# Designing a nanobody against Spt5

The target is transcription elongation factor Spt5 from Nitrososphaerota: MSEQPIQKPRFFMVKVTAGQERNVARIIEGRITSPREGIYSILVLPGSKGYVFIEAESKERVSLITQGIRHVKARAIMPVKKEELMVHLLEKPAVEMLAVGDFVEIISGPFQGISGKVIRVDKPKNEVTIEPADAAFPLPISVPADQVRVVKQREV

The starting binder is a nanobody: QVQLVESGGGLVQAGDSLTLSCAASGRTSGILVMGWFRQHPGKEREFVASIMGDDGITYYADSVKGRFTISRDDVKNMVYLQMNSLKPEDTAVYYCAALVQEYIGGRRRHVNYWGQGTQVTVSS

Modelled complex:
Amino acid sequence: MSEQPIQKPRFFMVKVTAGQERNVARIIEGRITSPREGIYSILVLPGSKGYVFIEAESKERVSLITQGIRHVKARAIMPVKKEELMVHLLEKPAVEMLAVGDFVEIISGPFQGISGKVIRVDKPKNEVTIEPADAAFPLPISVPADQVRVVKQREV
Amino acid sequence: QVQLVESGGGLVQAGDSLTLSCAASGRTSGILVMGWFRQHPGKEREFVASIMGDDGITYYADSVKGRFTISRDDVKNMVYLQMNSLKPEDTAVYYCAALVQEYIGGRRRHVNYWGQGTQVTVSS
């Protein structure tokens, strides 16, 4: 019986449909049954829209655990150096990544499920004001910036 | 269900001030946002001002910013629109609106309610 060497943990970024990062992370989390599967952590970073970060034994393990997930893009698993990941972890709060004109979805709180366009950003208060896209909800809504996710960035 | 009743409209002269009131009744505990819209003759309703039910954050249309102030009285379930420096172009029917969170069968839904409107006429 041979000892299996423990491979150095690696980090990988997985390209996903923007706005689906947390959904994909939940699906992956539900698939992990044992640390021996070689998946060690799952990170959704607010400054990295369209990506989920996975700490895993290898790229092959990431490919297996993400197989068949609808919003995971094909062949979009890329290794990420630990140093590069640390830059993403130190990025500014979500309110600093939002701009007027961005299209967002409210993902928590009493307004969860309402989507719309950002019409005001108040950085000192960590707040964003949204004009709902659905005409049935005509009132602008102000929420903490960490309750929204960007679905589409403003066009330049 | 929520009912909204506006009051305080009338005929005033340019430069005058007027305060509109909106009384909310019914199942008001689910009200998340209240605000005012207005409808000029022959045009669609346009947004005027809103106030958040929890922390009182306000938002104004550019056309009224600096002249109108929205406020609320949570004890009375009232929202007010103080309109200063009125202009003839402020002439419209003013509608109160509320976004309400309701639960039906344990499921969250959002519903918008409207008042019947109050006429404001500003003569030159």

The site on Spt5 combines two largely hydrophobic loop stretches, Gly109 to Gln112 and Asp134 to Pro140, with strand residues Ile114, Ile119, Arg120, Glu127, Thr129, Ile141 and Ser142. Numbering is sequential along each chain and follows no antibody scheme.

Every structure and outcome here is a computed prediction, untested by experiment. Each step mutates the incumbent, the best nanobody so far, so mutated residues are always the binder's.

## 1. Met34→Phe, Tyr59→Glu, Asn112→Asp

Met34 in CDR1 grazes target Leu139, Tyr59 in CDR2 covers target Ile119, Arg120, Thr129 and Pro140, and Asn112 in CDR3 meets target Pro138. Can these mutations be regarded as beneficial?

No, they are predicted to be highly detrimental, and no reliable pose emerges. Losing tyrosine's broad surface may contribute, but the three effects cannot be separated.

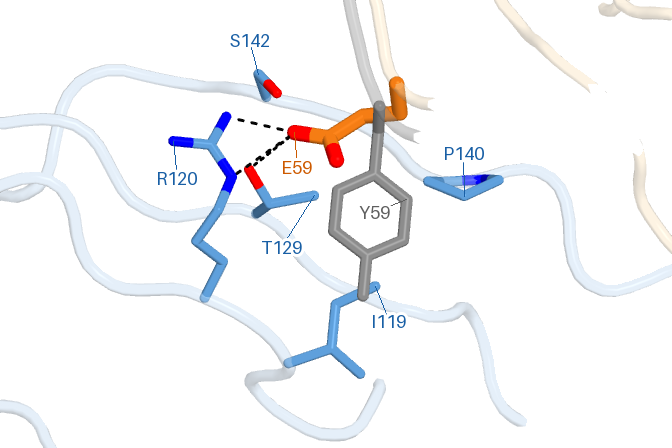
Tyr59→Glu, with the old side chain gray, the new one orange, and target Ile119, Arg120, Thr129 and Pro140 blue. In every panel, a dashed line is a polar contact in that particular model; the text counts only contacts that most of the models share.

## 2. Asp55→Gly, Ile57→Thr

In CDR2, Asp55 lies near the similarly charged target Glu127, while Ile57 rests against target Glu127 and Ser142. Do these mutations compromise binding?

They don't; they strengthen predicted binding, and this variant becomes the incumbent. Gly55 makes no lasting contact, while Thr57 hydrogen-bonds to Glu127 and still touches Ser142. Relief of charge repulsion, the new bond, or both could explain the gain.

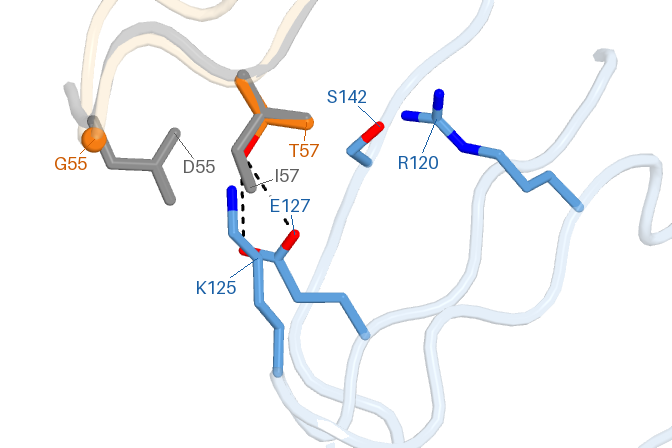
Ile57→Thr and Asp55→Gly beside target Arg120, Lys125, Glu127 and Ser142.

## 3. Gly35→Tyr, Thr58→Glu

Gly35 in CDR1 just reaches target Leu139, and Thr58 in CDR2 makes a backbone hydrogen bond to target Arg120. What do the mutations do to the strength of the complex?

They weaken it greatly in the model, leaving no convincing pose. A tyrosine ring may not fit in glycine's place, though Glu58 could also be responsible.

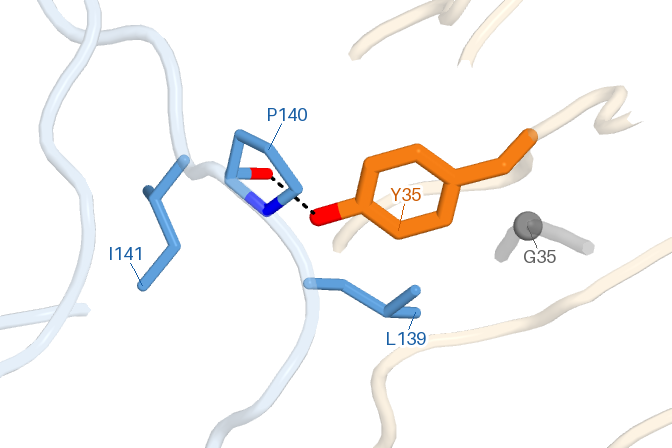
Gly35→Tyr beside target Leu139, Pro140 and Ile141.

## 4. Leu32→Phe, Ala97→Leu

Leu32 in CDR1 lies against target Pro110 and Phe111, and Ala97 in CDR3 against target Leu139. Does this variant represent an improvement in binding?

No, a large regression is predicted, with the nanobody's placement uncertain. Both side chains stay hydrophobic but grow, which suggests crowding.

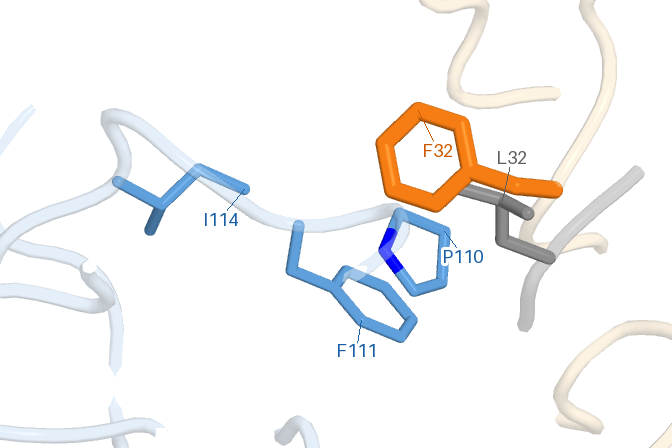
Leu32→Phe beside target Pro110, Phe111 and Ile114.

## 5. Thr58→Gln, Leu99→Asp, Arg108→Tyr

Thr58 bonds to target Arg120. In CDR3, Leu99 nestles among target Phe111, Phe137 and Ile141, and Arg108 hydrogen-bonds to target Gln112. Can these mutations be considered beneficial for engaging Spt5?

No, they are computed to be very detrimental. Gln58 keeps the backbone bond, but Asp99 retains only Phe137 and Tyr108 finds no stable partner. The pose shifts, parting binder Val33 from target Phe111 and binder Ala97 from target Leu139. A short, charged side chain probably suits this hydrophobic patch poorly.

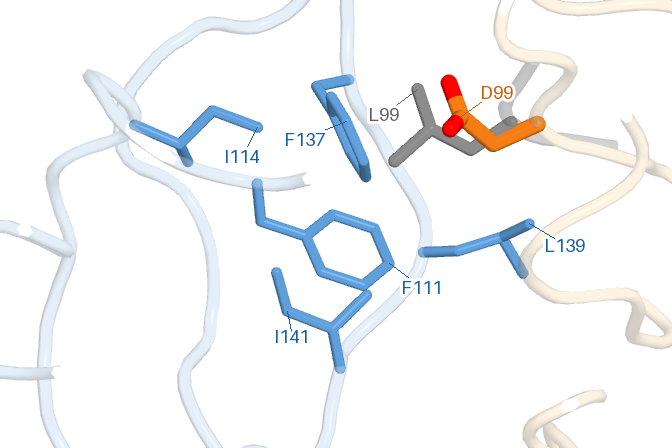
Leu99→Asp beside target Phe111, Phe137 and Ile141.

## 6. Leu32→Tyr, Val33→Thr, His110→Arg

All three original residues touch target Phe111. Leu32 also meets target Pro110, and Val33 target Leu139. His110 in CDR3 hydrogen-bonds to the target's Pro110 backbone and contacts its Ile114 and Phe137. Do the mutations compromise binding?

Yes, predicted binding is severely compromised, and no dependable pose remains. Changing three neighbors of Phe111 at once plausibly disrupts the packing around its ring.

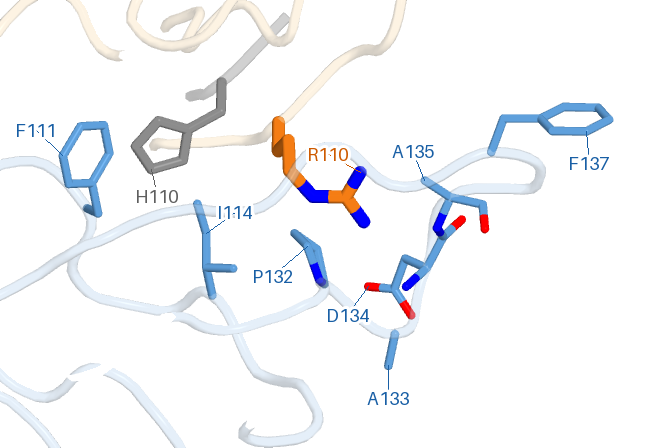
His110→Arg beside target Phe111, Ile114, Asp134 and Phe137.

## 7. Tyr59→Ser, Leu99→Val, Arg108→Asn

Tyr59 covers the patch around target Arg120, Leu99 contacts target Phe111, Phe137 and Ile141, and Arg108 bonds to target Gln112. What does shortening all three do to the complex?

It sharply weakens the modelled complex. Ser59 only skims its patch, Val99 touches target Phe137 and Pro138, and Asn108 disengages. Nearby packing rearranges, with binder Val33 exchanging target Phe111 for Phe137 and Ile141. The smaller residues seem to lack the necessary reach.

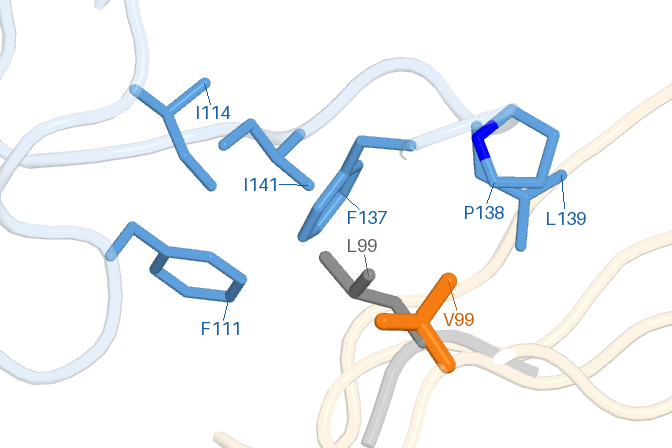
Leu99→Val beside target Phe111, Phe137, Pro138 and Ile141.

## 8. Leu32→Asn, Thr57→Ser

Leu32 contacts target Pro110 and Phe111, while Thr57 bonds to target Glu127 and touches target Ser142. Is this variant an improvement?

No, it is a major regression in predicted binding. Asn32 keeps only Phe111, and Ser57 keeps the hydrogen bond but loses Ser142. Both mutations remove nonpolar surface, which may explain the cost.

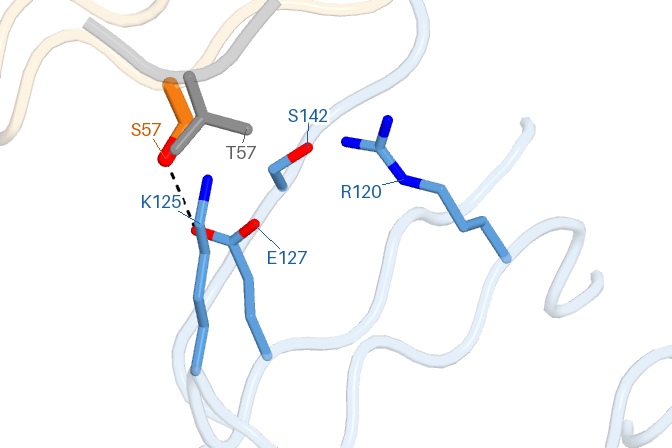
Thr57→Ser beside target Glu127 and Ser142.

## 9. Arg108→Thr, Asn112→Gln

Arg108 hydrogen-bonds to target Gln112, and the binder's Asn112 rests on target Pro138. Can these mutations be regarded as beneficial?

No, they are predicted to be detrimental. The binder's new Gln112 spreads over target Phe137, Pro138 and Leu139, and binder Gln101 gains packing against target Pro110, but Thr108 has no persistent contact. Losing the arginine may outweigh the added packing.

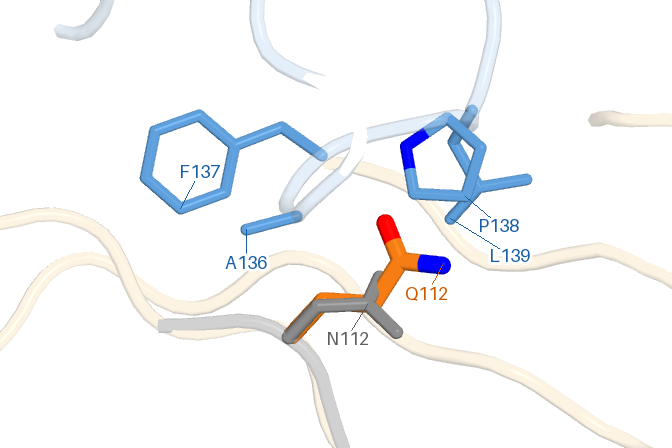
Asn112→Gln beside target Ala136, Phe137, Pro138 and Leu139.

## 10. Leu32→Gly, Ser50→Val, Arg108→Gln

Leu32 sits on target Pro110 and Phe111, Ser50 in CDR2 brushes target Leu139 and Pro140, and Arg108 bonds to target Gln112. Do these mutations compromise binding?

Yes, computed binding is badly compromised, with no trustworthy pose. Removing both leucine and arginine may release the target loop around Phe111; the part played by Val50 is unclear.

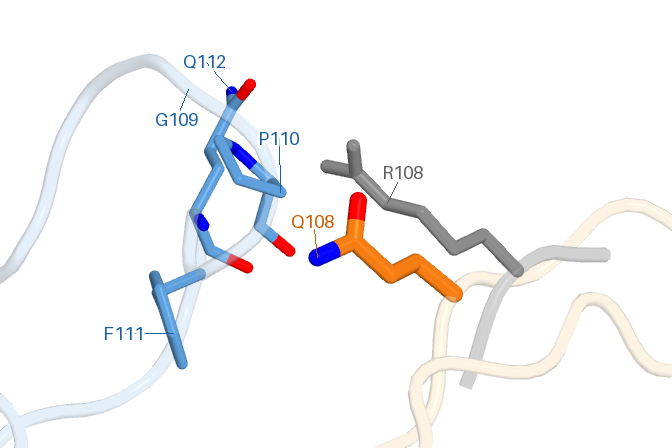
Arg108→Gln, overlaid on the earlier design's pose, beside target Gly109, Pro110, Phe111 and Gln112.

## 11. Ser50→Thr, Leu99→Lys, Gln101→Leu

Ser50 lightly touches target Leu139 and Pro140, Leu99 contacts target Phe111, Phe137 and Ile141, and Gln101 in CDR3 hydrogen-bonds to the target's Pro110 backbone. What do the mutations do to the strength of the complex?

They are predicted to strengthen it, and all three pass into the new incumbent. Thr50 presses against Pro140 and hydrogen-bonds to its backbone. Lys99 lies along target Phe111, Ile114 and Phe137, presumably using its long hydrocarbon stem, and Leu101 rests on Pro110.

Nearby, binder Val33 gains target Ile141, binder Phe47 gains target Leu139, and binder Ala97 moves from Leu139 to Phe137. Binder His110 and Asn112 lose target Phe137 and Pro138, respectively. A closer fit to the two prolines may help, but no single mutation can be credited.

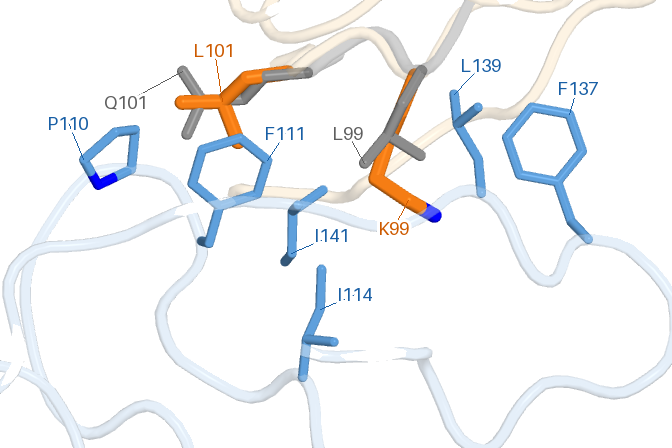
Leu99→Lys and Gln101→Leu beside target Pro110, Phe111, Ile114 and Phe137.

## 12. Leu32→Ala, Thr57→Pro, Tyr59→Phe

Leu32 touches target Pro110 and Phe111, Thr57 bonds to target Glu127, and Tyr59 spans target Ile119, Arg120, Thr129 and Pro140. Does this variant improve binding?

No, the prediction is a regression. Phe59 preserves the ring's contacts, but Ala32 loses Pro110, and Pro57 meets target Glu127 and Ser142 without a hydrogen bond. Binder Arg108 also loses its bond to the Pro110 backbone. These losses seem likelier causes than the missing tyrosine hydroxyl.

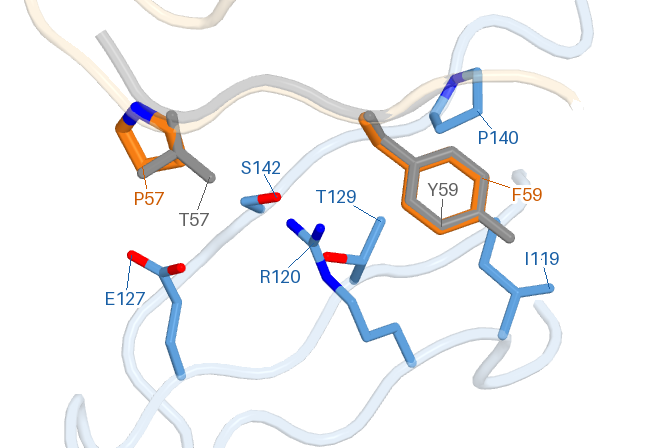
Tyr59→Phe and Thr57→Pro beside target Ile119, Arg120, Glu127 and Ser142.

## 13. Thr58→Tyr, Ala98→Ile, Asn112→Leu

Thr58 has its backbone bond to target Arg120. In CDR3, Ala98 grazes target Phe137 and Asn112 leans on it. Can these mutations be regarded as beneficial for engagement?

No, they are modelled as strongly detrimental, and the pose is unresolved. Added bulk may be to blame, but there are no contacts to confirm it.

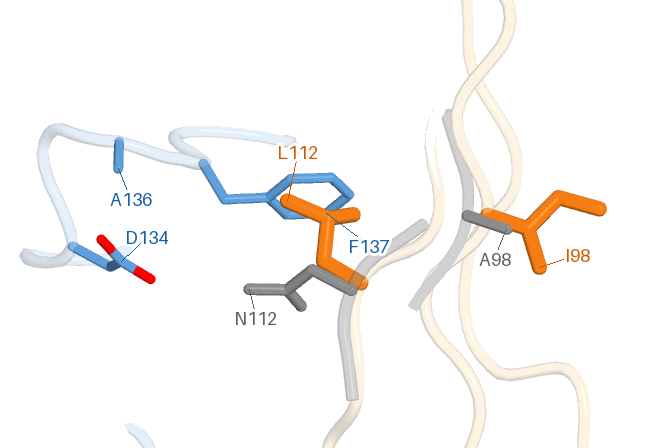
Asn112→Leu and Ala98→Ile, overlaid on the earlier design's pose, beside target Asp134, Ala136 and Phe137.

## 14. Lys99→Leu, Leu101→Gly

Lys99 contacts target Phe111, Ile114 and Phe137, and Leu101 covers target Pro110. Do these mutations compromise binding?

Yes, predicted binding is compromised. Leu99 keeps both phenylalanines but misses Ile114, and Gly101 loses steady contact. Several neighbors revert to their earlier packing, and binder Arg108 loses its bond to the target's Gly109 backbone. Since Thr50 remains, the result suggests that Lys99, Leu101 or both contribute in their own right.

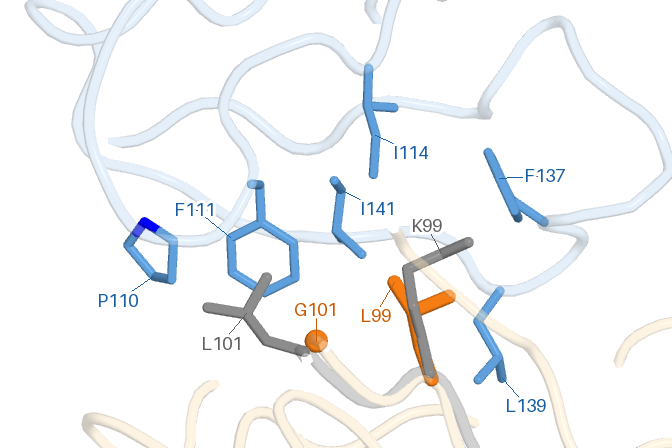
Lys99→Leu and Leu101→Gly beside target Pro110, Phe111, Ile114 and Phe137.

## 15. Leu32→Tyr, Tyr59→Glu

Leu32 meets target Pro110 and Phe111, and Tyr59 lies across target Ile119, Arg120, Thr129 and Pro140. What happens to the strength of the complex?

It is predicted to fall steeply. Glu59 forms a salt bridge with Arg120 but gives up Pro140, and Tyr32 retains only Phe111. Binder Val33 and Lys99 both lose Phe111, and Lys99 also loses target Ile114. The charge pair apparently cannot make up for the lost packing.

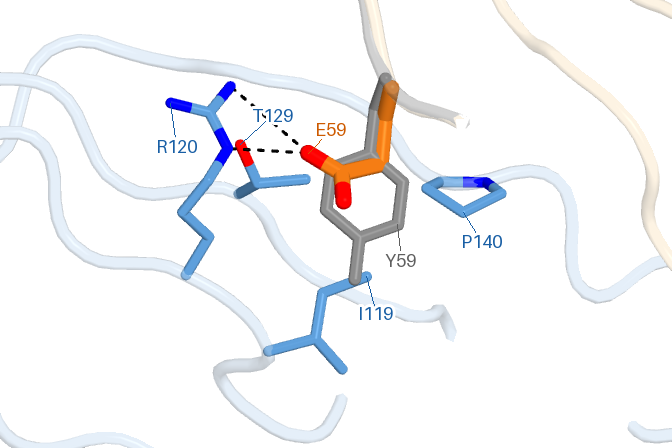
Tyr59→Glu beside target Ile119, Arg120, Thr129 and Pro140.

## 16. Val33→Leu, Thr57→Asp

Val33 sits among target Phe111, Leu139 and Ile141, while Thr57 bonds to target Glu127 and touches target Ser142. Does this variant represent an improvement?

No, it is a large computed regression, despite a few new contacts elsewhere. Leu33 keeps the same partners, whereas Asp57 puts a negative charge beside Glu127. Repulsion in place of a hydrogen bond is the likely cause, though the larger Leu33 may add strain.

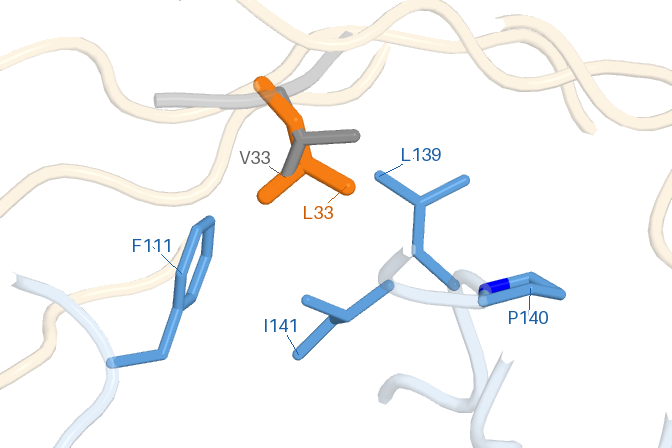
Val33→Leu beside target Phe111, Leu139, Pro140 and Ile141.

## 17. Thr57→Arg, Tyr59→Glu, Leu101→Trp

Thr57 bonds to target Glu127, Tyr59 covers the patch around target Arg120, and Leu101 touches target Pro110. Can these mutations be regarded as beneficial?

No, they are predicted to be highly detrimental. Arg57 forms a salt bridge with Glu127 but approaches the positive target Lys125. Glu59 pairs with Arg120 while losing target Ile119 and Pro140, and Trp101 covers target Gly109 and Pro110. Binder Thr58 and Arg108 lose their hydrogen bonds to the target. Together, these costs probably outweigh the salt bridges.

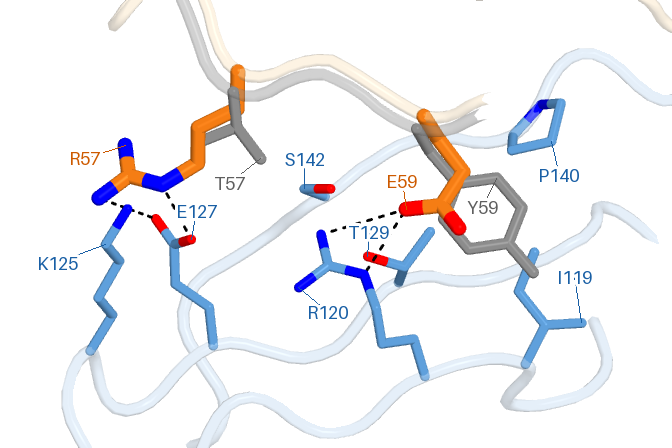
Tyr59→Glu and Thr57→Arg beside target Arg120, Lys125, Glu127 and Pro140.

## The resulting design

The best design is the incumbent from step 11: QVQLVESGGGLVQAGDSLTLSCAASGRTSGILVMGWFRQHPGKEREFVATIMGDGGTTYYADSVKGRFTISRDDVKNMVYLQMNSLKPEDTAVYYCAAKVLEYIGGRRRHVNYWGQGTQVTVSS

It carries Ser50→Thr, Asp55→Gly, Ile57→Thr, Leu99→Lys and Gln101→Leu. It is predicted to bind far better than the starting nanobody, with a confidently modelled interface.

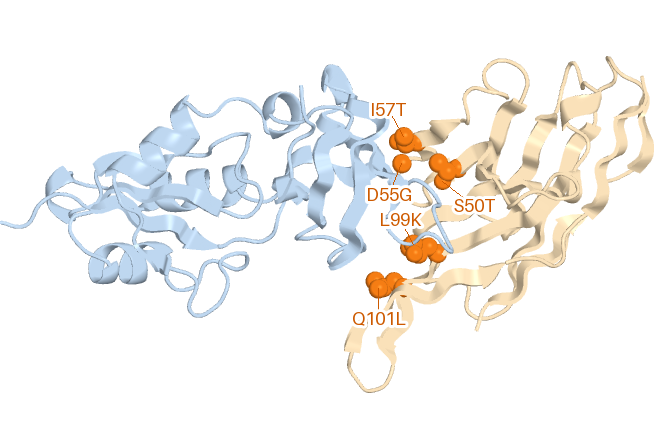
The final complex, with the target pale blue, the binder pale orange, and side chains that differ from the start as orange spheres.

## What Spt5 wants from a binder

The predictions favor closely fitted packing with a few well-placed hydrogen bonds. Because mutations always come in groups here, each positional preference is an inference.

Around target Pro110, Phe111 and Phe137, they favor medium-sized hydrophobic residues at binder positions 32, 33 and 101 (Leu, Val and Leu), and a side chain at 99 that reaches both phenylalanines, as Lys and Leu do. Binder Arg108 and His110 supply hydrogen bonds to the target loop's backbone. Framework Phe37, Phe47 and Trp114, never varied, cover the target from Phe137 to Pro140.

In CDR2, the predictions favor an aromatic ring at 59, threonine at 50 against target Pro140, and threonine at 57 against target Glu127 and Ser142. Binder Met52, also unvaried, adds packing, and Thr58 holds target Arg120 through a backbone bond.

They disfavor acidic residues near target Glu127, short side chains at binder position 99, replacements for binder Leu32 or Arg108, and extra bulk at binder positions 34, 35, 97 and 98. Every variant that trades the ring of Tyr59 for a salt bridge is predicted to bind far worse.